# Side-chain swaps in an antibody Fv against a peptidase A2 domain

Target, a peptidase A2 domain-containing protein from the Patescibacteria group: MKFPYLKQPNLLNPQQPWISRPIIPIRISHKNNSLNISALIDSGADFCLFHSEIGRRLDIEIEKGKTLKFFGIEGSPINAHLHLVKIQVIDIDHSVTIPIAFTESPGVVAILGQLGFFDNFRIKFEKDRNIIEVTPVKRK

Starting Fv: VH: QVQLVQSGAEVKKPGASVKVSCKASGYGFTNMIIHWVRQAPGQRPEWMGWILLANGATKYSQKFQDRVNLTRDTSASTVFMELINLRFEDTAIYYCIRPFVENPWGQGTLVTVSS VL: EIVLTQSPLSLPVTLGQPASISCRSSQDVDEDDPFNTFNWFQQRPGQSPRRLIYKISNRDSGVPDRFSGSGSGTDFTLRISRVEAEDIGVYYCMQTTWSGVTFGQGTRLEIK

Predicted structure:
């Protein structure tokens, strides 16, 4: 399935006011709840990381997920909570259950990373052609 | 593809410090975890710690927690490993790694501690 | 702290014959935790380690199918169905967790 890159405002560089990002539409589901969101495909991310508000909209009990503890720059604790969540890339008739870490950290919306997403999908980035090709893969 | 490119070899005296850089080239610099590992001659690789690049969060090996400091410069997509109070036993090749990807290892940085 | 114990530490083999390397972890590999992974690495002389197998049994791209990984719980095995001259080197098992990474002692594979 082929998707275009999405343009977003580039707030960091006024001489290039737009930036194209590999953002794709997904359907995310938990039990009887589902939500359509846009998620960034990020090969530089080692895991999938979503803002906790997305999980709360699916009625996920965030704090009951496995806690991933780490410490910020000043040594204060930072937590994320891991949950298994079903996703479907829109227009691909293929659903997978993947681990997603939920965090309250500002600036995080929805990031699809190596563990979980790239395990289940082959991604071809052709930015010069404005094409992202997403193909389900069989694990093993 | 994100590639890890490390700074060059270093020769240091005992008691000095060394700071090795690791640049992550490619797209995306959000929740990337960079681990640091060293391998002394004839020994197994030995884990030193990791840093999450997005917010600078770290975890350290108990062996190294008092002598190693991991930092990052997000504008340069670079992490740094500083090891202080160097000893002869610290002579090793130091690697940055991303353990969850196909080509996990940087090219390595030889640090030689000699008087 | 997790300790990985490899056996054997030295493995002389005849070309074309199978080889098998065992690794035991001091803690169960929790396959439901995506950060708790068990992997096999190959280190040829003078080179950085190369990942062969990730998540117990998955070969990386470009790794020949004569390499296979298996196991569960605390006991894991790397198999080479037919050893070739290019397979000479040191093989490490490695386990990741959110808290860190541990390597086995290494197994030196040599041709008889």
């Amino acid at each position: 399935m082929k998707f275009p890159y999405l343009k977003q405002p580039n707030l960091l560089n006024p001489q290039q006011p737009w930036i194209s990002r590999p953002i794709i539409p997904i359907r995310i589901s938990h039990k009887n709840n589902s939500l359509n969101i846009s998620a960034l495909i990020d090969s530089g991310a080692d895991f999938c990381l979503f803002h906790s508000e997305i999980g709360r909209r699916l009625d996920i009990e965030i704090e009951k997920g496995k806690t991933l503890k780490f410490f910020g720059i000043e040594g204060s604790p930072i937590n994320a909570h891991l949950h298994l969540v079903k996703i479907q890339v829109i227009d691909i008739d293929h659903s997978v259950t993947i681990p997603i870490a939920f965090t309250e950290s500002p600036g995080v919306v929805a990031i699809l990373g190596q563990l979980g997403f790239f395990d289940n999908f082959r991604i071809k980035f052709e930015k010069d052609r404005n094409i992202i090709e997403v193909t389900p893969v069989k694990r093993k | 593809q994100v590639q890890l490119v490390q700074s060059g070899a270093e020769v240091k005296k005992p008691g000095a410090s060394v700071k090795v850089s690791c640049k992550a080239s490619g797209y995306g610099f959000t929740n990337m975890i960079i681990h640091w590992v060293r391998q002394a001659p004839g020994q197994r690789p030995e884990w030193m710690g990791w840093i999450l690049l997005a917010n600078g969060a770290t975890k350290y090996s108990q062996k190294f927690q008092d002598r190693v400091n991991l930092t990052r410069d997000t504008s340069a997509s670079t992490v740094f490993m500083e090891l202080i109070n160097l000893r002869f036993e610290d002579t090793a090749i130091y690697y940055c790694i991303r353990p969850f990807v196909e080509n996990p290892w940087g090219q390595g940085t030889l640090v030689t501690v000699s008087s | 702290e997790i300790v990985l114990t490899q056996s054997p530490l030295s493995l002389p083999v005849t070309l074309g014959q199978p080889a098998s390397i065992s690794c035991r972890s001091s803690q169960d590999v929790d396959e439901d935790d995506p950060f708790n992974t068990f992997n096999w690495f190959q280190q040829r002389p003078g080179q950085s380690p190369r990942r062969l197998i990730y998540k117990i049994s998955n070969r990386d791209s470009g790794v020949p199918d004569r390499f296979s990984g298996s196991g569960s719980g605390t006991d894991f095995t790397l198999r080479i169905s037919r050893v070739e001259a290019e397979d000479i080197g040191v093989y490490y098992c490695m386990q990741t967790t959110w808290s860190g990474v541990t390597f086995g002692q290494g197994t030196r594979l040599e041709i008889k």

The site combined polar loops with hydrophobic surface. The heavy chain hydrogen-bonded along the target's D42–F47 loop, both chains leaned on target F47 and F70, and the light chain formed salt bridges with target K66 and D119.

Residues are numbered sequentially along each chain, not by an antibody scheme. All structures and binding effects here were computed, and none was measured.

## Round 1: light-chain F35R

Computed for F35R: weaker binding to the target. In the starting template, this CDR-L1 phenylalanine rested against target F47, L68 and L115. The variant could not be placed reliably, plausibly because a charged arginine suits that hydrophobic patch poorly. The swap was dropped.

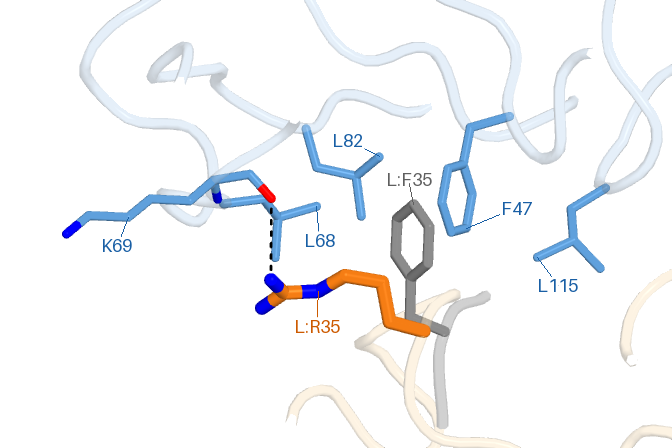
Light-chain F35R, with the old side chain in gray, the new one in orange, and target F47, L68, L82 and L115 in blue. Dashes in these pictures mark polar contacts in a single prediction; the text counts only contacts that most of the models share.

## Round 2: heavy-chain G28Y+A57H+R98T+F100E

Honestly, the G28Y+A57H+R98T+F100E mutant looked like a step backward in the prediction. In CDR-H3, R98 had salt-bridged target D46 and hydrogen-bonded the backbone of target S43 and G44, while F100 lay against target D46 and L115. Heavy-chain G28 had only grazed the target, and heavy-chain A57 had touched target F70.

No dependable pose emerged. Removing a positive charge and adding a negative one beside target D46 was a likely cause, though no swap was isolated. The template stayed.

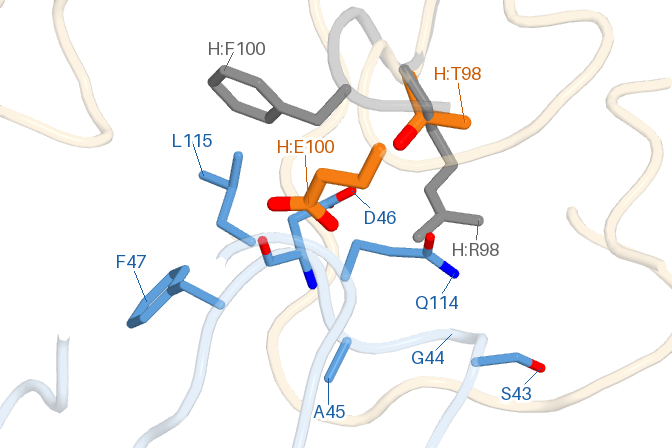
Heavy-chain R98T+F100E laid onto the template's pose, with target S43, G44, D46 and L115.

## Round 3: heavy-chain R98K+F100L

Against the target, the R98K+F100L variant was predicted to perform worse than the template. These gentler CDR-H3 swaps preserved charge and hydrophobicity, yet the pose was uncertain. Lysine may have failed to reproduce arginine's spread of hydrogen bonds, or leucine may have covered target L115 less well than a ring. Neither was kept.

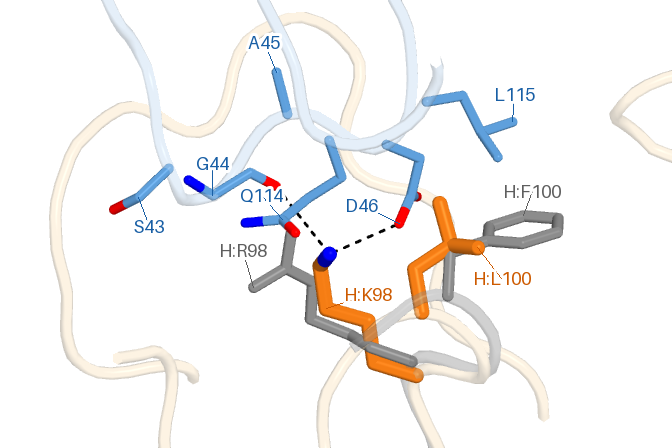
Heavy-chain R98K+F100L beside target S43, G44, D46 and L115.

## Round 4: heavy-chain V101L

According to the structural model, V101L decreased binding to the target. The CDR-H3 valine had sat against target Q114. The longer leucine may have crowded that spot, but there was no trustworthy pose to check this against. Valine was retained.

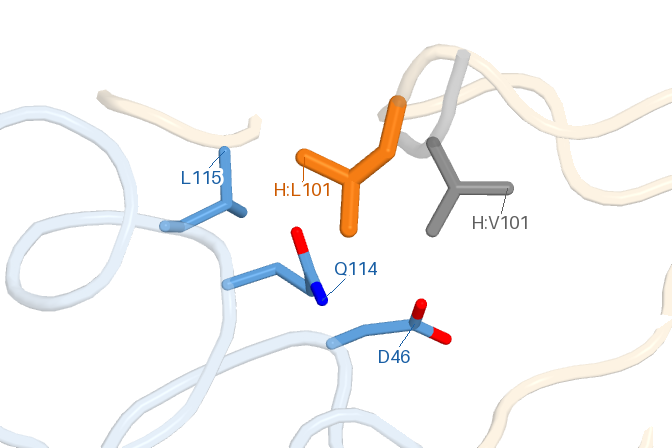
Heavy-chain V101L near target D46, Q114 and L115.

## Round 5: heavy-chain N31A+L52F

Computed for N31A+L52F: tighter binding to the target. In CDR-H1, alanine gave up asparagine's hydrogen bond to the target's F47 backbone. It kept the backbone pairing with target D46 and still nestled among target A45, F47 and L49. In CDR-H2, leucine had reached only target F70, whereas phenylalanine also reached F47. Elsewhere, light-chain F35 gained contact with target L82, and heavy-chain W50 lost contact with target F70.

Better hydrophobic packing probably outweighed the lost hydrogen bond, though either swap could have been responsible. The pair became the template.

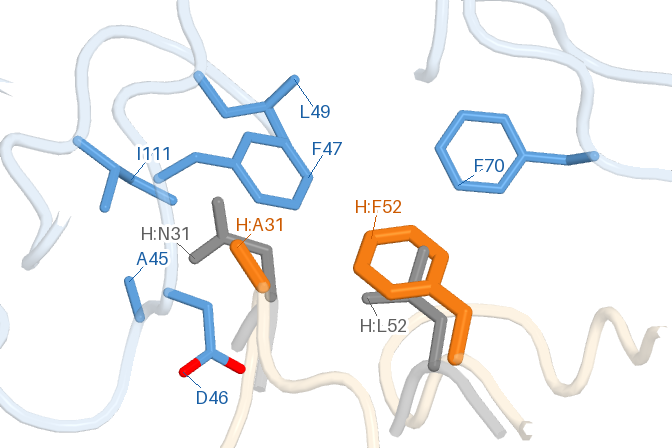
Heavy-chain N31A+L52F with target A45, D46, F47, L49 and F70.

## Round 6: heavy-chain Y27L+V101L

Honestly, the modelled Y27L+V101L mutant looked like a setback. Y27 in CDR-H1 had merely brushed target D42, S43 and G44, and the variant found no convincing pose. V101L, beside target Q114, had already hurt on its own, so the effect of Y27L remained unclear. Both were discarded.

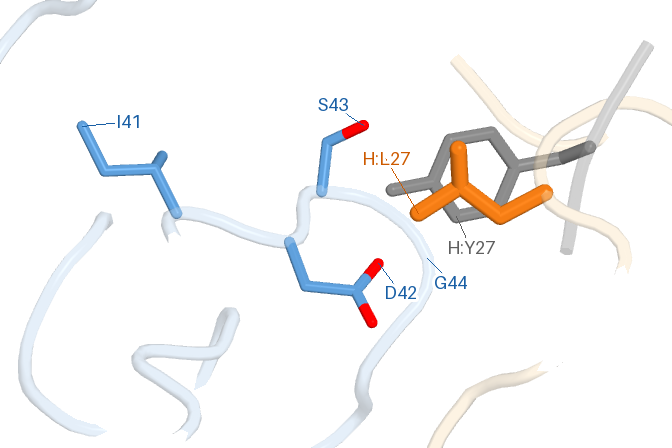
Heavy-chain Y27L near target I41, D42, S43 and G44.

## Round 7: heavy-chain T30S

Against the target, the T30S variant was predicted to perform on par with the template. The CDR-H1 threonine had hydrogen-bonded target D42 and leaned on target I111, while serine only skimmed both. The contacts did not explain why that loss came without apparent cost. The template was unchanged.

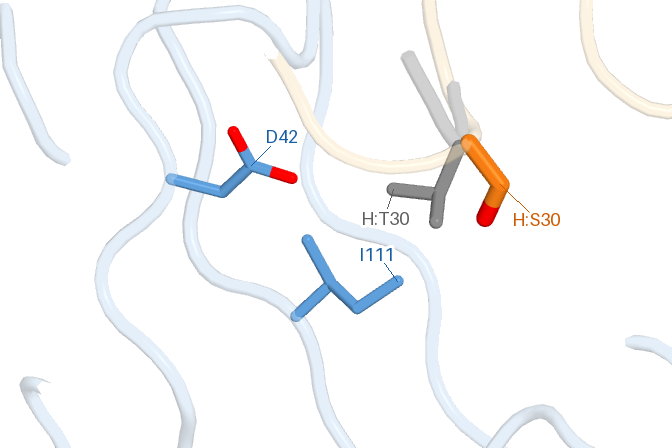
Heavy-chain T30S with target D42 and I111.

## Round 8: heavy-chain I33D

According to the structural model, I33D sharply decreased binding to the target. This CDR-H1 isoleucine had covered target F47 while its backbone hydrogen-bonded target D46. The variant had no reliable pose. Aspartate presumably both removed hydrophobic contact and brought a repelling charge near target D46. The swap was rejected.

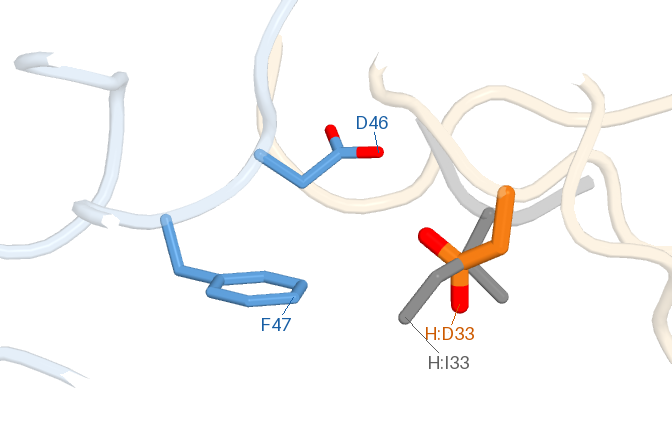
Heavy-chain I33D laid onto the template's pose, with target D46 and F47.

## Round 9: heavy-chain Y27E+G28S+F100Y+V101A

Computed for Y27E+G28S+F100Y+V101A: tighter binding to the target. In CDR-H1, S28 made a hydrogen bond to target D42 that glycine had lacked, while E27 stayed peripheral, now brushing target P22 and K127. In CDR-H3, Y100 kept a ring on target L115 but no longer pressed on D46, and A101 eased away from target Q114. Light-chain W98 lost contact with target F47.

The new hydrogen bond may have helped, as may a smaller side chain where leucine had fared badly, but the credit could not be divided. All four entered the template.

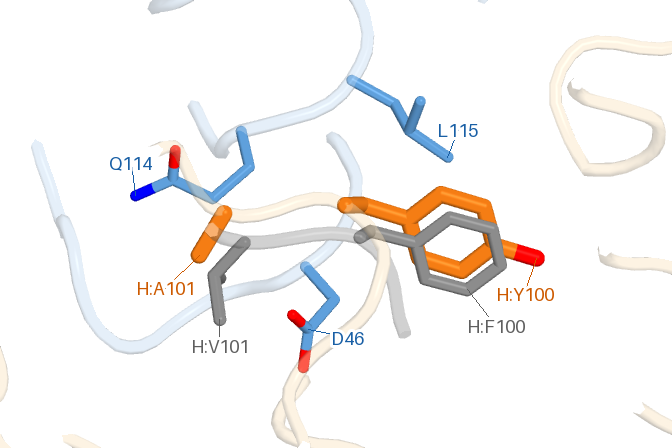
Heavy-chain F100Y+V101A beside target D46, Q114 and L115.

## Round 10: heavy-chain T30S

Honestly, the T30S mutant looked like an improvement in this prediction, and it was kept. In this template, threonine touched target I111 but no longer bonded target D42. Serine made only glancing contact with target D42, L49 and I111, and heavy-chain N55 lost contact with target I78.

These contacts did not account for the gain. Perhaps threonine became dispensable once heavy-chain S28 engaged target D42. The contrast with round 7 showed that a swap's value could depend on its surroundings.

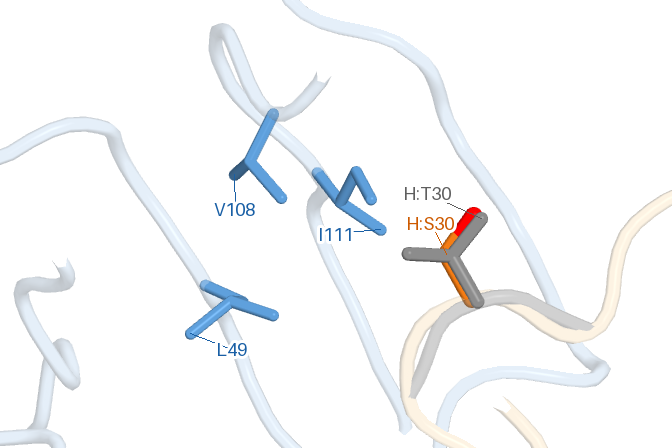
Heavy-chain T30S near target L49, V108 and I111.

## Round 11: light-chain W98E

Against the target, the W98E variant was predicted to perform better than the template. The CDR-L3 tryptophan had lain across target F47, L68 and F70. Glutamate kept the F70 contact and the hydrogen bond to the target's K69 backbone, settled against K69, and added a salt bridge to target K66. The neighbouring lysines probably made an acid a good match here.

Farther away, heavy-chain E27 gained contact with target L40 and D42, including a backbone hydrogen bond to the latter. Heavy-chain A57 and T58 let go of target F70 and F71, respectively. The swap joined the template.

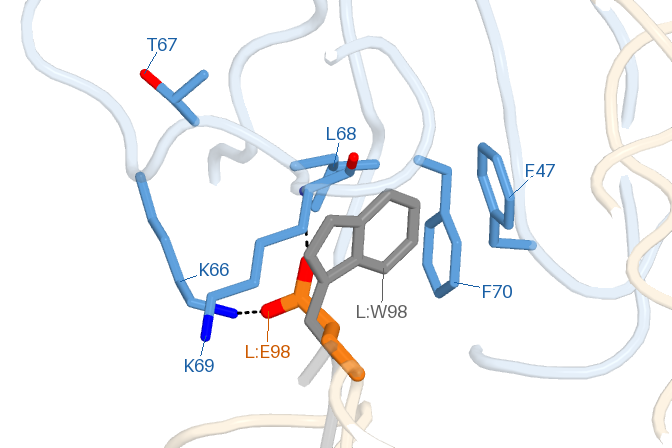
Light-chain W98E with target F47, K66, L68, K69 and F70.

## Round 12: light-chain N58Y

According to the structural model, N58Y left binding essentially unaffected. The CDR-L2 asparagine had made no consistent contact, whereas tyrosine reached target R139. That contact, near the target's C-terminus, may have been too peripheral to matter. The swap was not adopted.

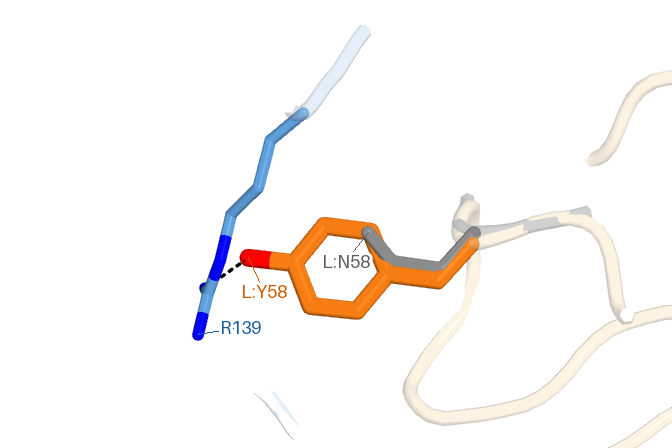
Light-chain N58Y beside target R139.

## Round 13: heavy-chain Y100V

Computed for Y100V: much weaker binding to the target. Tyrosine had rested on target L115. Valine touched target D46 and Q114 as well, but the pose moved. Heavy-chain N55 and A57 picked up contacts, while heavy-chain E27 lost its packing against target P22 and L40 and its backbone bond to D42. The ring may have acted as a spacer that set the Fv's orientation. Tyrosine stayed.

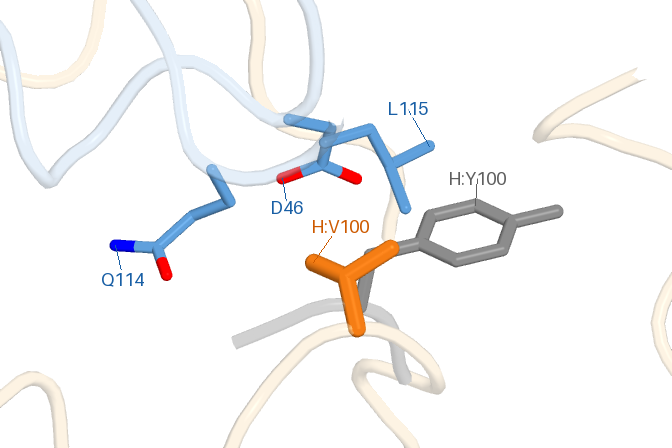
Heavy-chain Y100V with target D46, Q114 and L115.

## Round 14: heavy-chain I33Y

Honestly, the modelled I33Y mutant looked like a large step backward. Tyrosine kept the backbone hydrogen bond to target D46, but lay against that aspartate instead of target F47 and F70. Heavy-chain E27 lost its hold on target P22 and D42, although heavy-chain N55 gained a bond to the target's G72 backbone. As with I33D, losing a well-fitted hydrophobic side chain was the likely cause. Isoleucine stayed.

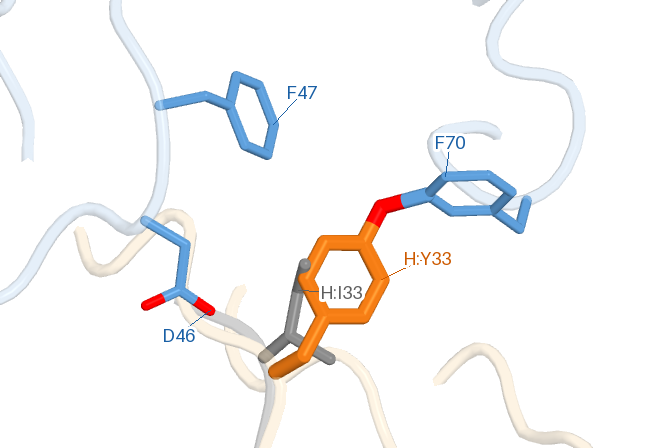
Heavy-chain I33Y beside target D46, F47 and F70.

## The final template

The best design came from round 11 and carried heavy-chain Y27E+G28S+T30S+N31A+L52F+F100Y+V101A and light-chain W98E. It was predicted to bind far better than the starting Fv, through a confidently modelled interface.

Final Fv: VH: QVQLVQSGAEVKKPGASVKVSCKASGESFSAMIIHWVRQAPGQRPEWMGWIFLANGATKYSQKFQDRVNLTRDTSASTVFMELINLRFEDTAIYYCIRPYAENPWGQGTLVTVSS VL: EIVLTQSPLSLPVTLGQPASISCRSSQDVDEDDPFNTFNWFQQRPGQSPRRLIYKISNRDSGVPDRFSGSGSGTDFTLRISRVEAEDIGVYYCMQTTESGVTFGQGTRLEIK

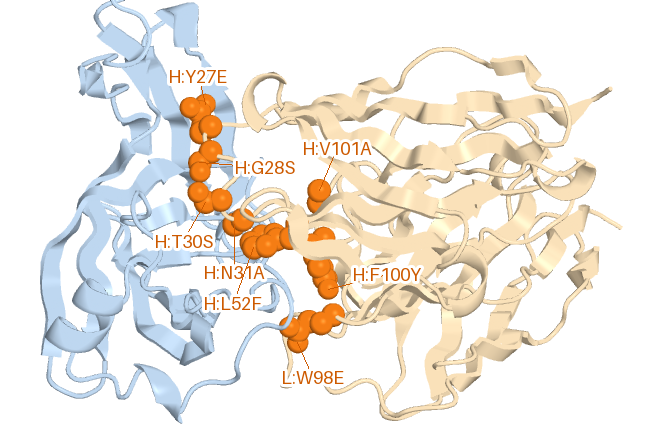
The whole final complex, with the target in pale blue, the Fv in pale orange and the swapped side chains as orange spheres.

## What this target wanted

Along the target's D42–D46 stretch, the predictions favored precise polar pairing. Heavy-chain R98 supplied the salt bridge to target D46, supported by backbone hydrogen bonds from heavy-chain 27, 28, 31 and 33.

Over target F47, F70 and L115, they favored fitted hydrophobic side chains: isoleucine at heavy-chain 33, and aromatic rings at heavy-chain 100 and light-chain 35. Phenylalanine at heavy-chain 52 and small residues at heavy-chain 28, 31 and 101 were supported only in combinations, while serine at heavy-chain 30 depended on context.

Around the rim, the favored design had complementary charges: light-chain D33 and E98 for target K66, heavy-chain E27 for target R21, and light-chain K55 for target D119.

The predictions argued against arginine at light-chain 35, an acid or bulky ring at heavy-chain 33, valine at heavy-chain 100, leucine at heavy-chain 101, and replacing heavy-chain R98 together with the ring at 100.